# Exploring a minibinder for a Ceratobasidium ABM domain protein

The target is an ABM domain-containing protein from Ceratobasidium sp. AG-Ba: MDTNLENLKGKIILHGHITAKEGQAERLQGLAKDIHDYALAGNEPGCLAHKLCRNGNDFLVFEEFASVEAVKAHRESPPFQAFLSEIEGGALSTGPPQMAFYEEV

The starting design is a 92-residue minibinder: SPAEREARRLKRSVERSRRRFRAVLAELKGRGDLTPAQRAKLKRLEGDLAFIEKYYPRALEREGEDQLRMLRFAVRLARKYLGKVRALRASV

The binder's second and third helices lie across a mostly helical site. On the target, Pro78, Pro79 and Ala82 offer a nonpolar patch, with Tyr38, Gln81, Ser85 and the charged Arg27, Asp34 and Glu86 around it.

All structures and binding changes here are computed predictions, not experimental observations. Each trial alters the best binder so far, called the parent.

## Asp66His

The binder's Asp66, in helix 3, forms a salt bridge with the target's Arg27 and sits near its Glu86. How does Asp66His compare with the parent in predicted affinity?

It falls far short, with no reliable bound structure. Losing the negative charge opposite Arg27 is the likely cause.

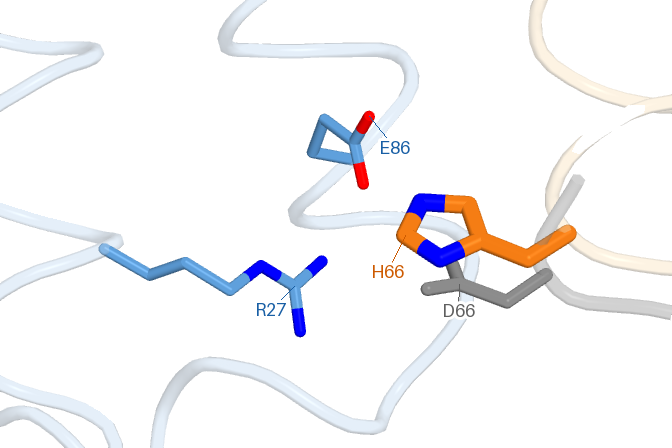
Asp66His near the target's Arg27 and Glu86, with the old side chain gray, the new one orange and target residues blue. Each close-up shows one of several predicted models, with close polar atoms joined by dashes; the description keeps to bonds found in a majority of the models.

## Arg76Ile

Arg76, also in helix 3, has no consistent contact with the target. Does Arg76Ile enhance predicted affinity?

No, it is greatly diminished, and the binder cannot be placed with confidence. The starting contacts do not explain this.

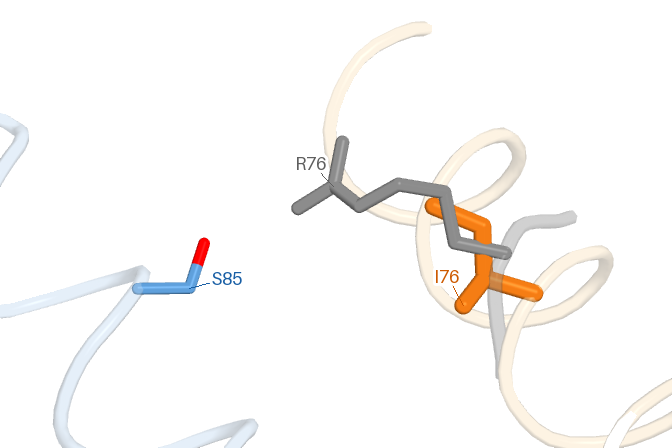
Arg76Ile beside the target's Ser85.

## Phe51Gln and Arg58Lys

In helix 2, Phe51 rests against the target's Asp34, Pro78, Pro79 and Ala82, while Arg58 pairs with Asp34. True or false: Phe51Gln with Arg58Lys is predicted to favor binding.

False; the pair strongly disfavors it and yields no dependable complex. Polar glutamine probably covers the prolines poorly, though the lysine may contribute too.

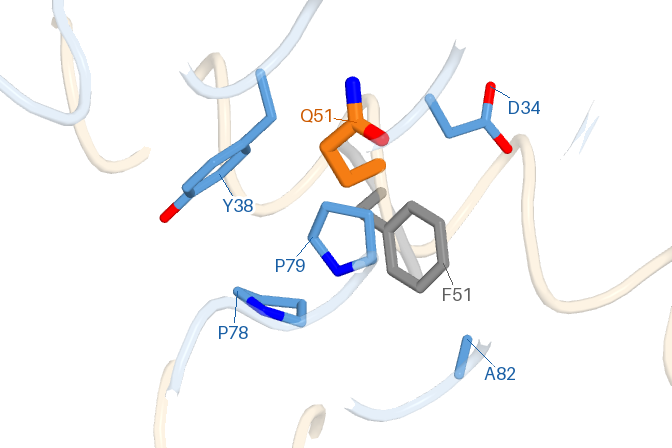
Phe51Gln among the target's Asp34, Tyr38, Pro78, Pro79 and Ala82.

## Asp66Asn

Asp66Asn keeps the shape of the side chain paired with the target's Arg27 but removes its charge. Is it predicted to bind less well than the parent?

Yes, far less well, and its placement is uncertain. As with histidine, charge appears to be the missing ingredient.

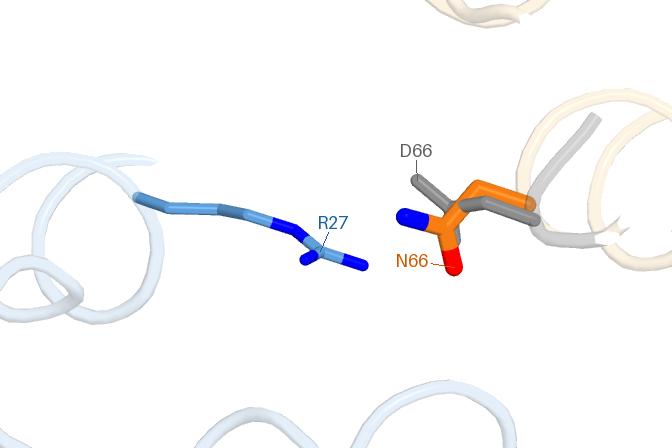
Asp66Asn opposite the target's Arg27.

## Tyr55Arg and Tyr81Arg

Tyr55, in helix 2, touches the target's Ala82 and hydrogen-bonds to Glu86. Tyr81, in helix 3, lies against the target's Pro78 and hydrogen-bonds to the Glu76 backbone. How does predicted affinity compare when both become arginine?

It matches the parent closely. Arg55 keeps the Ala82 contact and forms a salt bridge with Glu86, while Arg81 only grazes its neighbors. A gain may offset a loss, and the parent stays.

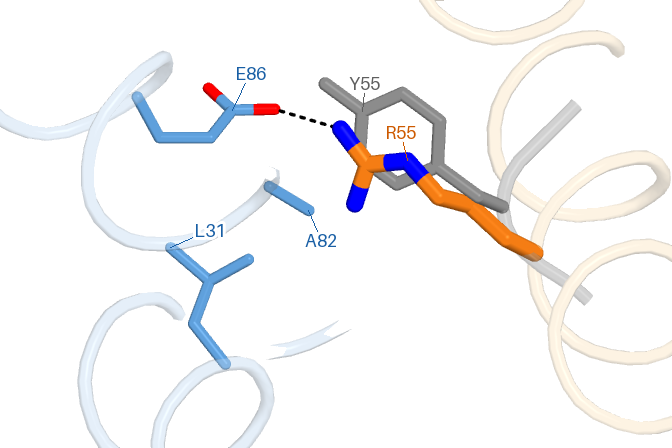
Tyr55Arg with the target's Leu31, Ala82 and Glu86.

## Phe51Ile and Tyr81Leu

Phe51 and Tyr81 both rest rings against the target's Pro78. Do Phe51Ile and Tyr81Leu enhance predicted affinity?

No, it drops sharply. Ile51 reaches the target's Tyr38 and both prolines but loses Asp34 and Ala82. Leu81 makes no lasting contact, and the binder's Arg44 lets go of the target's Tyr38 and Ala73. Greasiness alone seems insufficient here, though neither change is isolated.

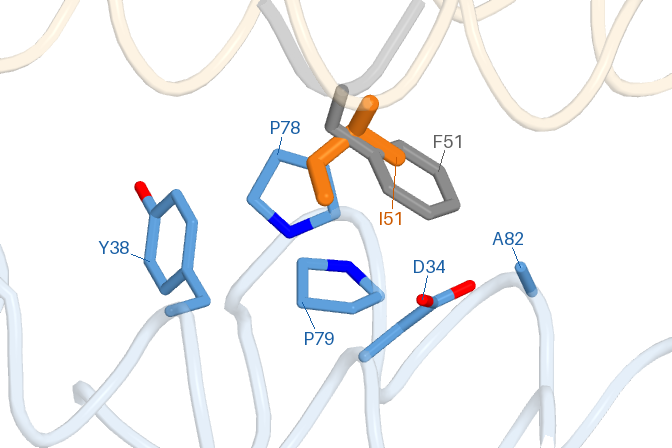
Phe51Ile among the target's Asp34, Tyr38, Pro78, Pro79 and Ala82.

## Met70Ser and Leu77Tyr

In helix 3, Met70 brushes the target's Arg27 and Glu86, and Leu77 sits against Pro78. True or false: Met70Ser with Leu77Tyr should favor binding.

False; predicted binding weakens. Tyr77 touches the target's Pro78 and Gln81, and the binder's Arg62 gains a salt bridge with Glu86, but Arg44 again loses its hold. The larger ring may nudge the binder out of position.

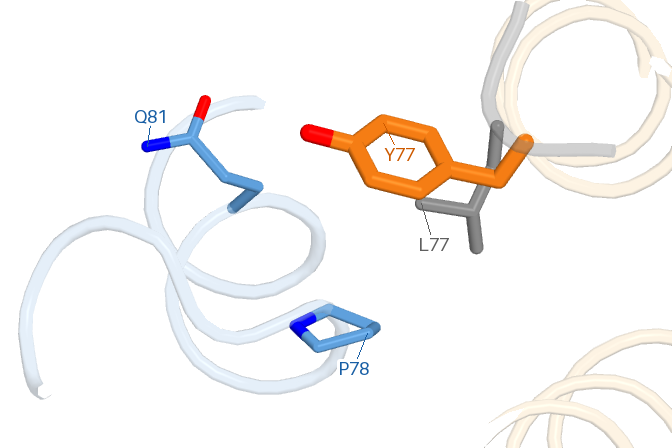
Leu77Tyr beside the target's Pro78 and Gln81.

## Arg62Tyr and Phe73Tyr

Arg62, in a binder loop, lies against the target's like-charged Arg27. Phe73, in helix 3, covers the target's Gln81, Ala82 and Ser85. With tyrosine at both positions, is binding expected to be weaker?

Yes, much weaker, with no trustworthy bound structure. Extra bulk at 73 might crowd the target helix, but either change could be responsible.

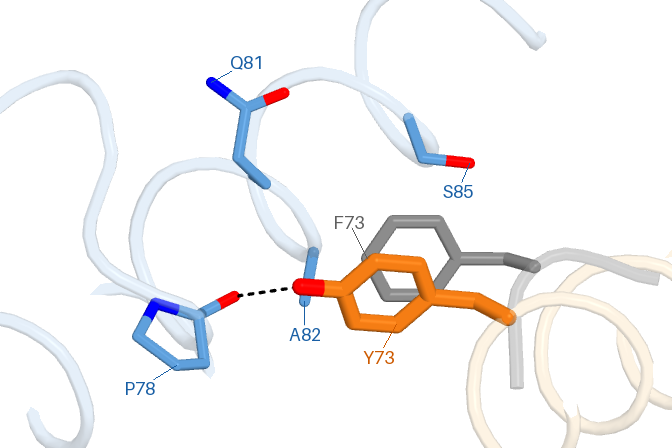
Phe73Tyr with the target's Pro78, Gln81, Ala82 and Ser85.

## Ala37Glu

Ala37, in helix 2, makes no regular contact with the target. How does Ala37Glu compare in predicted affinity?

It is about level with the parent, which stays. Glu37 also remains clear of the target, which probably explains the indifference.

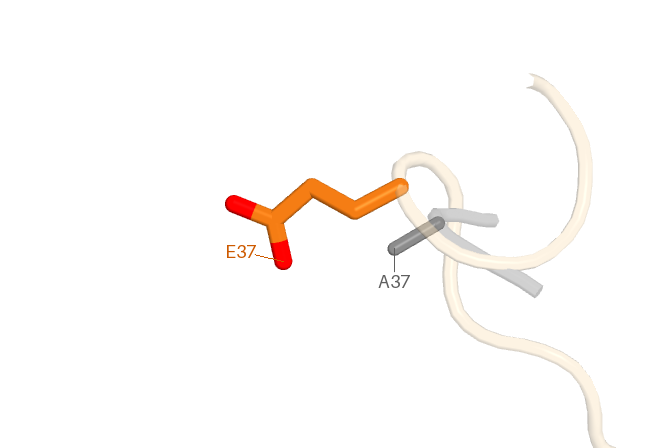
Ala37Glu, with no target residue close enough to draw.

## Ala37Glu and Tyr81His

Ala37Glu returns alongside Tyr81His, which replaces the ring touching the target's Pro78 and Glu76 backbone. Is predicted affinity enhanced?

Yes, and both changes enter the new parent. His81 keeps the Pro78 contact without the backbone hydrogen bond. Since Ala37Glu alone was neutral, histidine probably supplies the gain, perhaps because a compact polar ring suits this edge of the site.

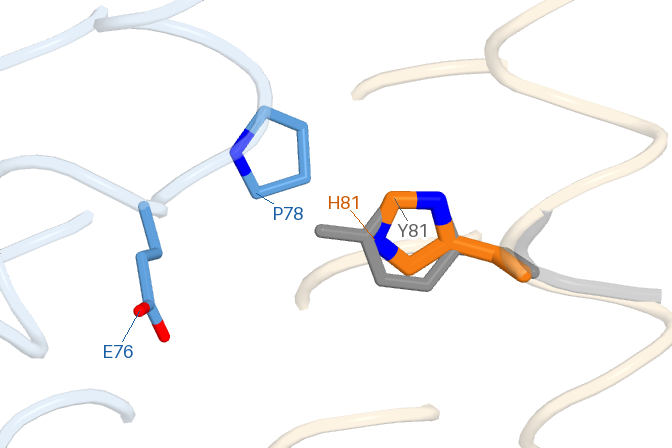
Tyr81His beside the target's Glu76 and Pro78.

## Asp48Ser and Lys54Arg

In helix 2, Asp48 hydrogen-bonds to the target's Tyr38 and touches Pro78, while Lys54 forms a salt bridge with Asp34. True or false: Asp48Ser with Lys54Arg improves predicted binding.

False; binding is disfavored. Both replacements merely skim those partners. Serine is probably too short, and arginine keeps the charge without keeping the salt bridge.

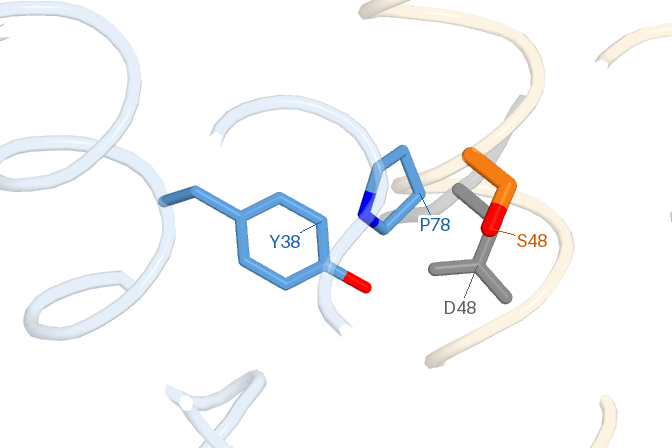
Asp48Ser near the target's Tyr38 and Pro78.

## Phe73Thr and Leu77Tyr

Phe73 covers the target's Gln81, Ala82 and Ser85, and Leu77 meets Pro78 one helical turn away. Do Phe73Thr and Leu77Tyr leave the binder with weaker predicted binding?

Yes, far weaker. Thr73 hydrogen-bonds to the target's Ser85 and Tyr77 to Gln81, but the pair gives up packing against Ala82 and Pro78. The new bonds may not repay that loss.

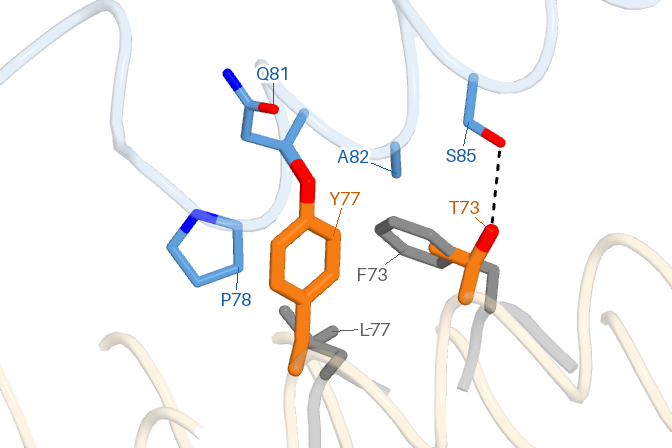
Phe73Thr and Leu77Tyr with the target's Pro78, Gln81, Ala82 and Ser85.

## Arg39Ala and Val75Ala

Neither Arg39 in helix 2 nor Val75 in helix 3 holds a contact with the target. How does the variant with both changed to alanine compare in predicted affinity?

It outperforms the parent and replaces it. Neither alanine engages the target, so contacts offer no explanation. Alanine favors helices and might steady the binder's fold.

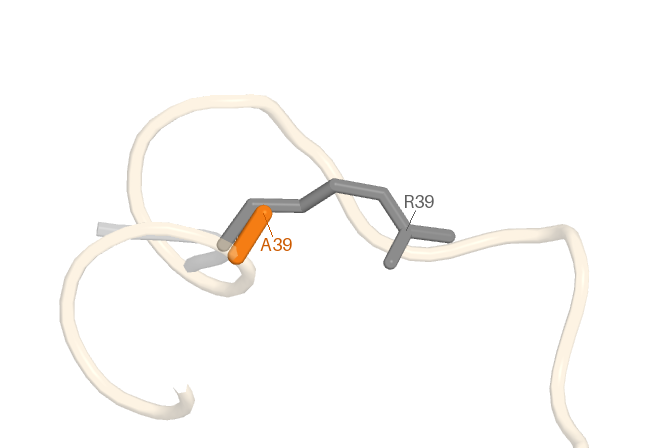
Arg39Ala, with no target residue near enough to show.

## Phe73Thr

Phe73Thr now comes alone, replacing the ring over the target's Gln81, Ala82 and Ser85. Does it enhance predicted affinity?

Yes, and it is carried forward. Thr73 nestles against Ala82 and Ser85 and hydrogen-bonds to the serine, while the binder's Leu77 gains contact with Gln81. A small side chain with a hydroxyl seems to fit well beside leucine. This casts suspicion on Tyr77 in the earlier pairing, although the parent has changed since.

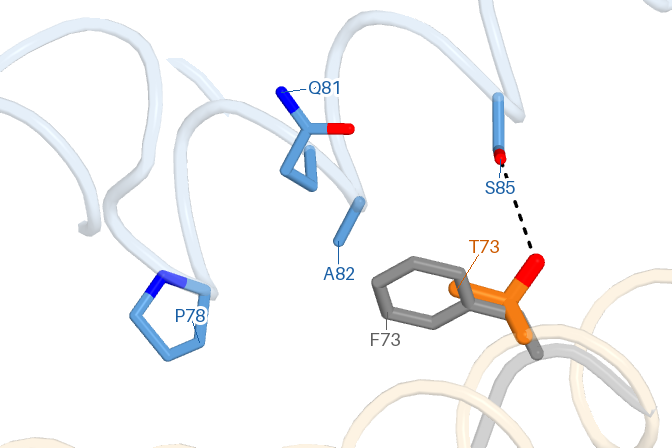
Phe73Thr with the target's Pro78, Gln81, Ala82 and Ser85.

## Asp48Glu and Phe51Arg

Asp48 holds the target's Tyr38, and Phe51 covers its proline patch. True or false: Asp48Glu with Phe51Arg would favor binding in the prediction.

False; it is heavily disfavored, and the binder docks differently. Glu48 hydrogen-bonds to the target's Gln81, and Arg51 forms a salt bridge with Glu76. The original arrangement probably depends on the contacts they abandon.

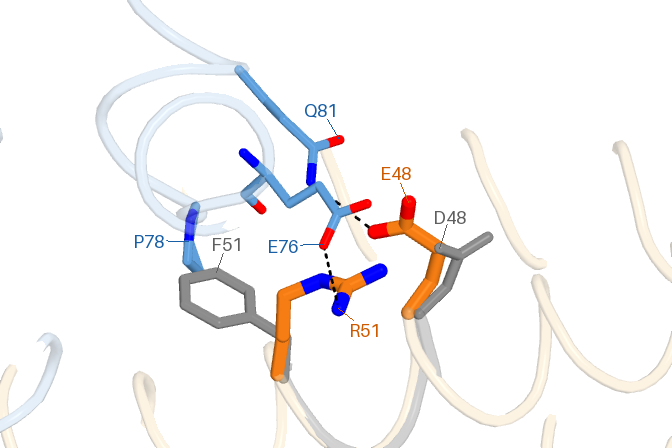
Phe51Arg and Asp48Glu near the target's Glu76, Pro78 and Gln81, with the old binder laid onto the new pose.

## Tyr55Lys and Leu77Trp

Tyr55 contacts the target's Ala82 and Glu86, while Leu77 fits against Pro78 and Gln81. Are Tyr55Lys and Leu77Trp predicted to weaken binding?

Yes, severely, and no convincing complex emerges. An earlier variant tolerated a positive charge at 55, so tryptophan's bulk is the likelier culprit, though this remains unproven.

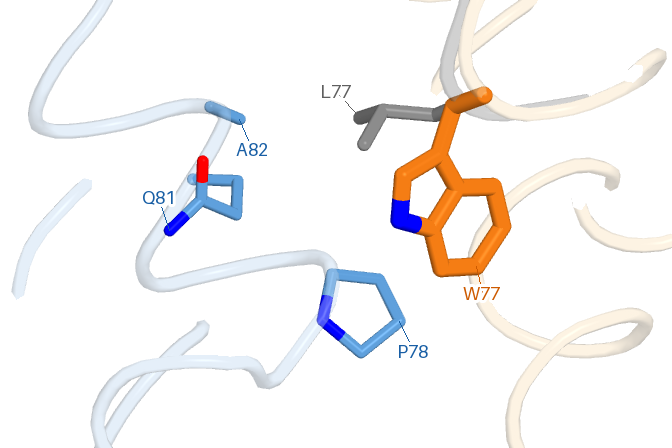
Leu77Trp beside the target's Pro78, Gln81 and Ala82.

## Arg44His and His81Phe

Arg44, in helix 2, lies against the target's Tyr38 and Ala73, hydrogen-bonding to the tyrosine and the alanine's backbone. His81 touches the target's Pro78. How does Arg44His with His81Phe compare in predicted affinity?

It falls well below the parent. Phe81 retains Pro78, but His44 contacts the target's Asn43 instead, and the binder's Lys43 loses its hydrogen bonds to that loop. Histidine probably lacks arginine's reach, although phenylalanine may share the blame.

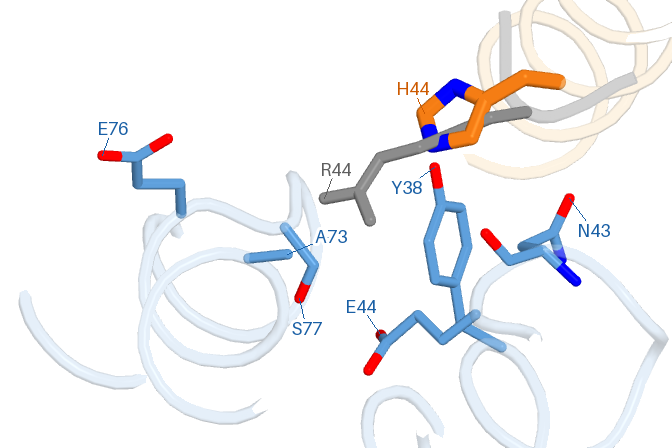
Arg44His near the target's Tyr38, Asn43 and Ala73.

## Asp66Asn and Arg69Phe

Asp66 still pairs with the target's Arg27, and nearby Arg69 now rests against the target's Gly89. Do Asp66Asn and Arg69Phe enhance predicted affinity?

No, it is diminished. Asn66 offers Arg27 a hydrogen bond in place of the salt bridge, while Phe69 spreads over the target's Ser85, Glu86 and Gly89. The added packing apparently cannot make up for the missing charge.

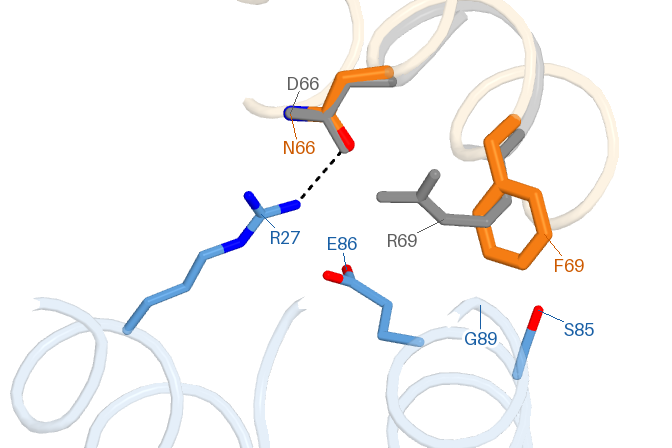
Arg69Phe and Asp66Asn with the target's Arg27, Ser85, Glu86 and Gly89.

## Lys43Gln

Lys43, in helix 2, hydrogen-bonds to the target's Asn43 and Ala41 backbone. True or false: Lys43Gln is expected to favor binding.

False; it is essentially unaffected, and the parent stays. Gln43 keeps the bond to Asn43, suggesting that the charge and the Ala41 bond matter little.

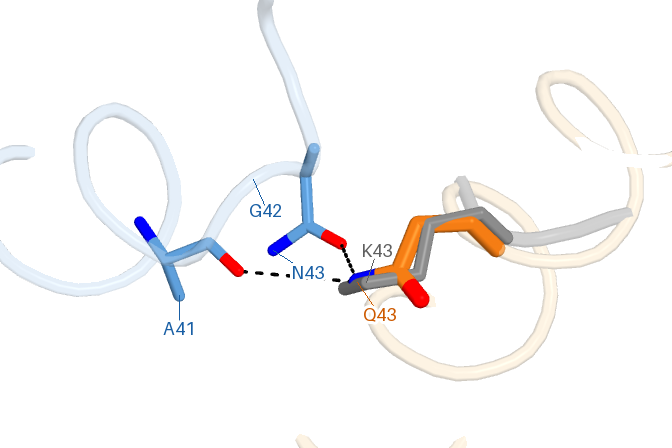
Lys43Gln beside the target's Ala41, Gly42 and Asn43.

## The final design

The best design carries Ala37Glu, Arg39Ala, Phe73Thr, Val75Ala and Tyr81His. It is predicted to bind far better than the start, with a confidently modelled interface.

Its sequence is: SPAEREARRLKRSVERSRRRFRAVLAELKGRGDLTPEQAAKLKRLEGDLAFIEKYYPRALEREGEDQLRMLRTAARLARKHLGKVRALRASV

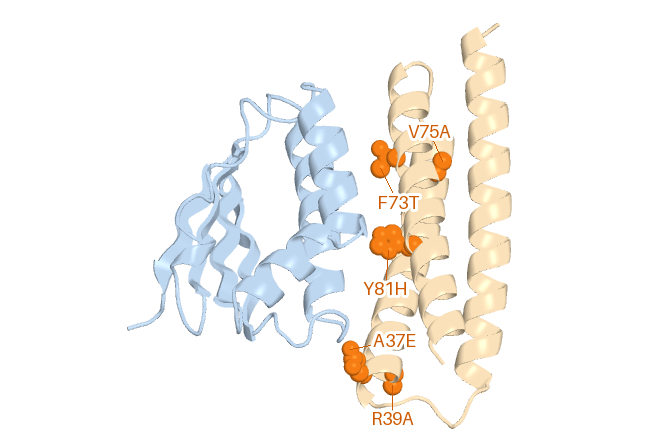
The whole final complex, with the target pale blue, the binder pale orange and side chains that differ from the start as orange spheres.

## What this target wants

The predictions favor a core with the binder's Phe51 and Leu77 against the target's proline patch. Every variant that replaced the ring at 51 or put an aromatic at 77 fared worse, though always with a second change. Beside this core, they favor small, hydrogen-bonding threonine at binder position 73, facing the target's Ser85, and compact histidine at 81, against Pro78.

Around the core, the clearest predicted need is a negative charge at binder position 66, opposite the target's Arg27. The best design also holds the target's Tyr38 with Arg44 and Asp48, Asp34 with Lys54 and Arg58, and Glu86 with Tyr55. The binder's Arg76 is worth keeping too: it ends up hydrogen-bonded to the target's Ser85, and isoleucine there was very costly.

Binder positions 37 and 43 look more forgiving, and the alanine pair at 39 and 75 helps for reasons the contacts do not reveal. The predictions argue against neutralizing Asp66, shortening the side chains that reach the target's Tyr38, or giving up packing on its prolines for new polar contacts.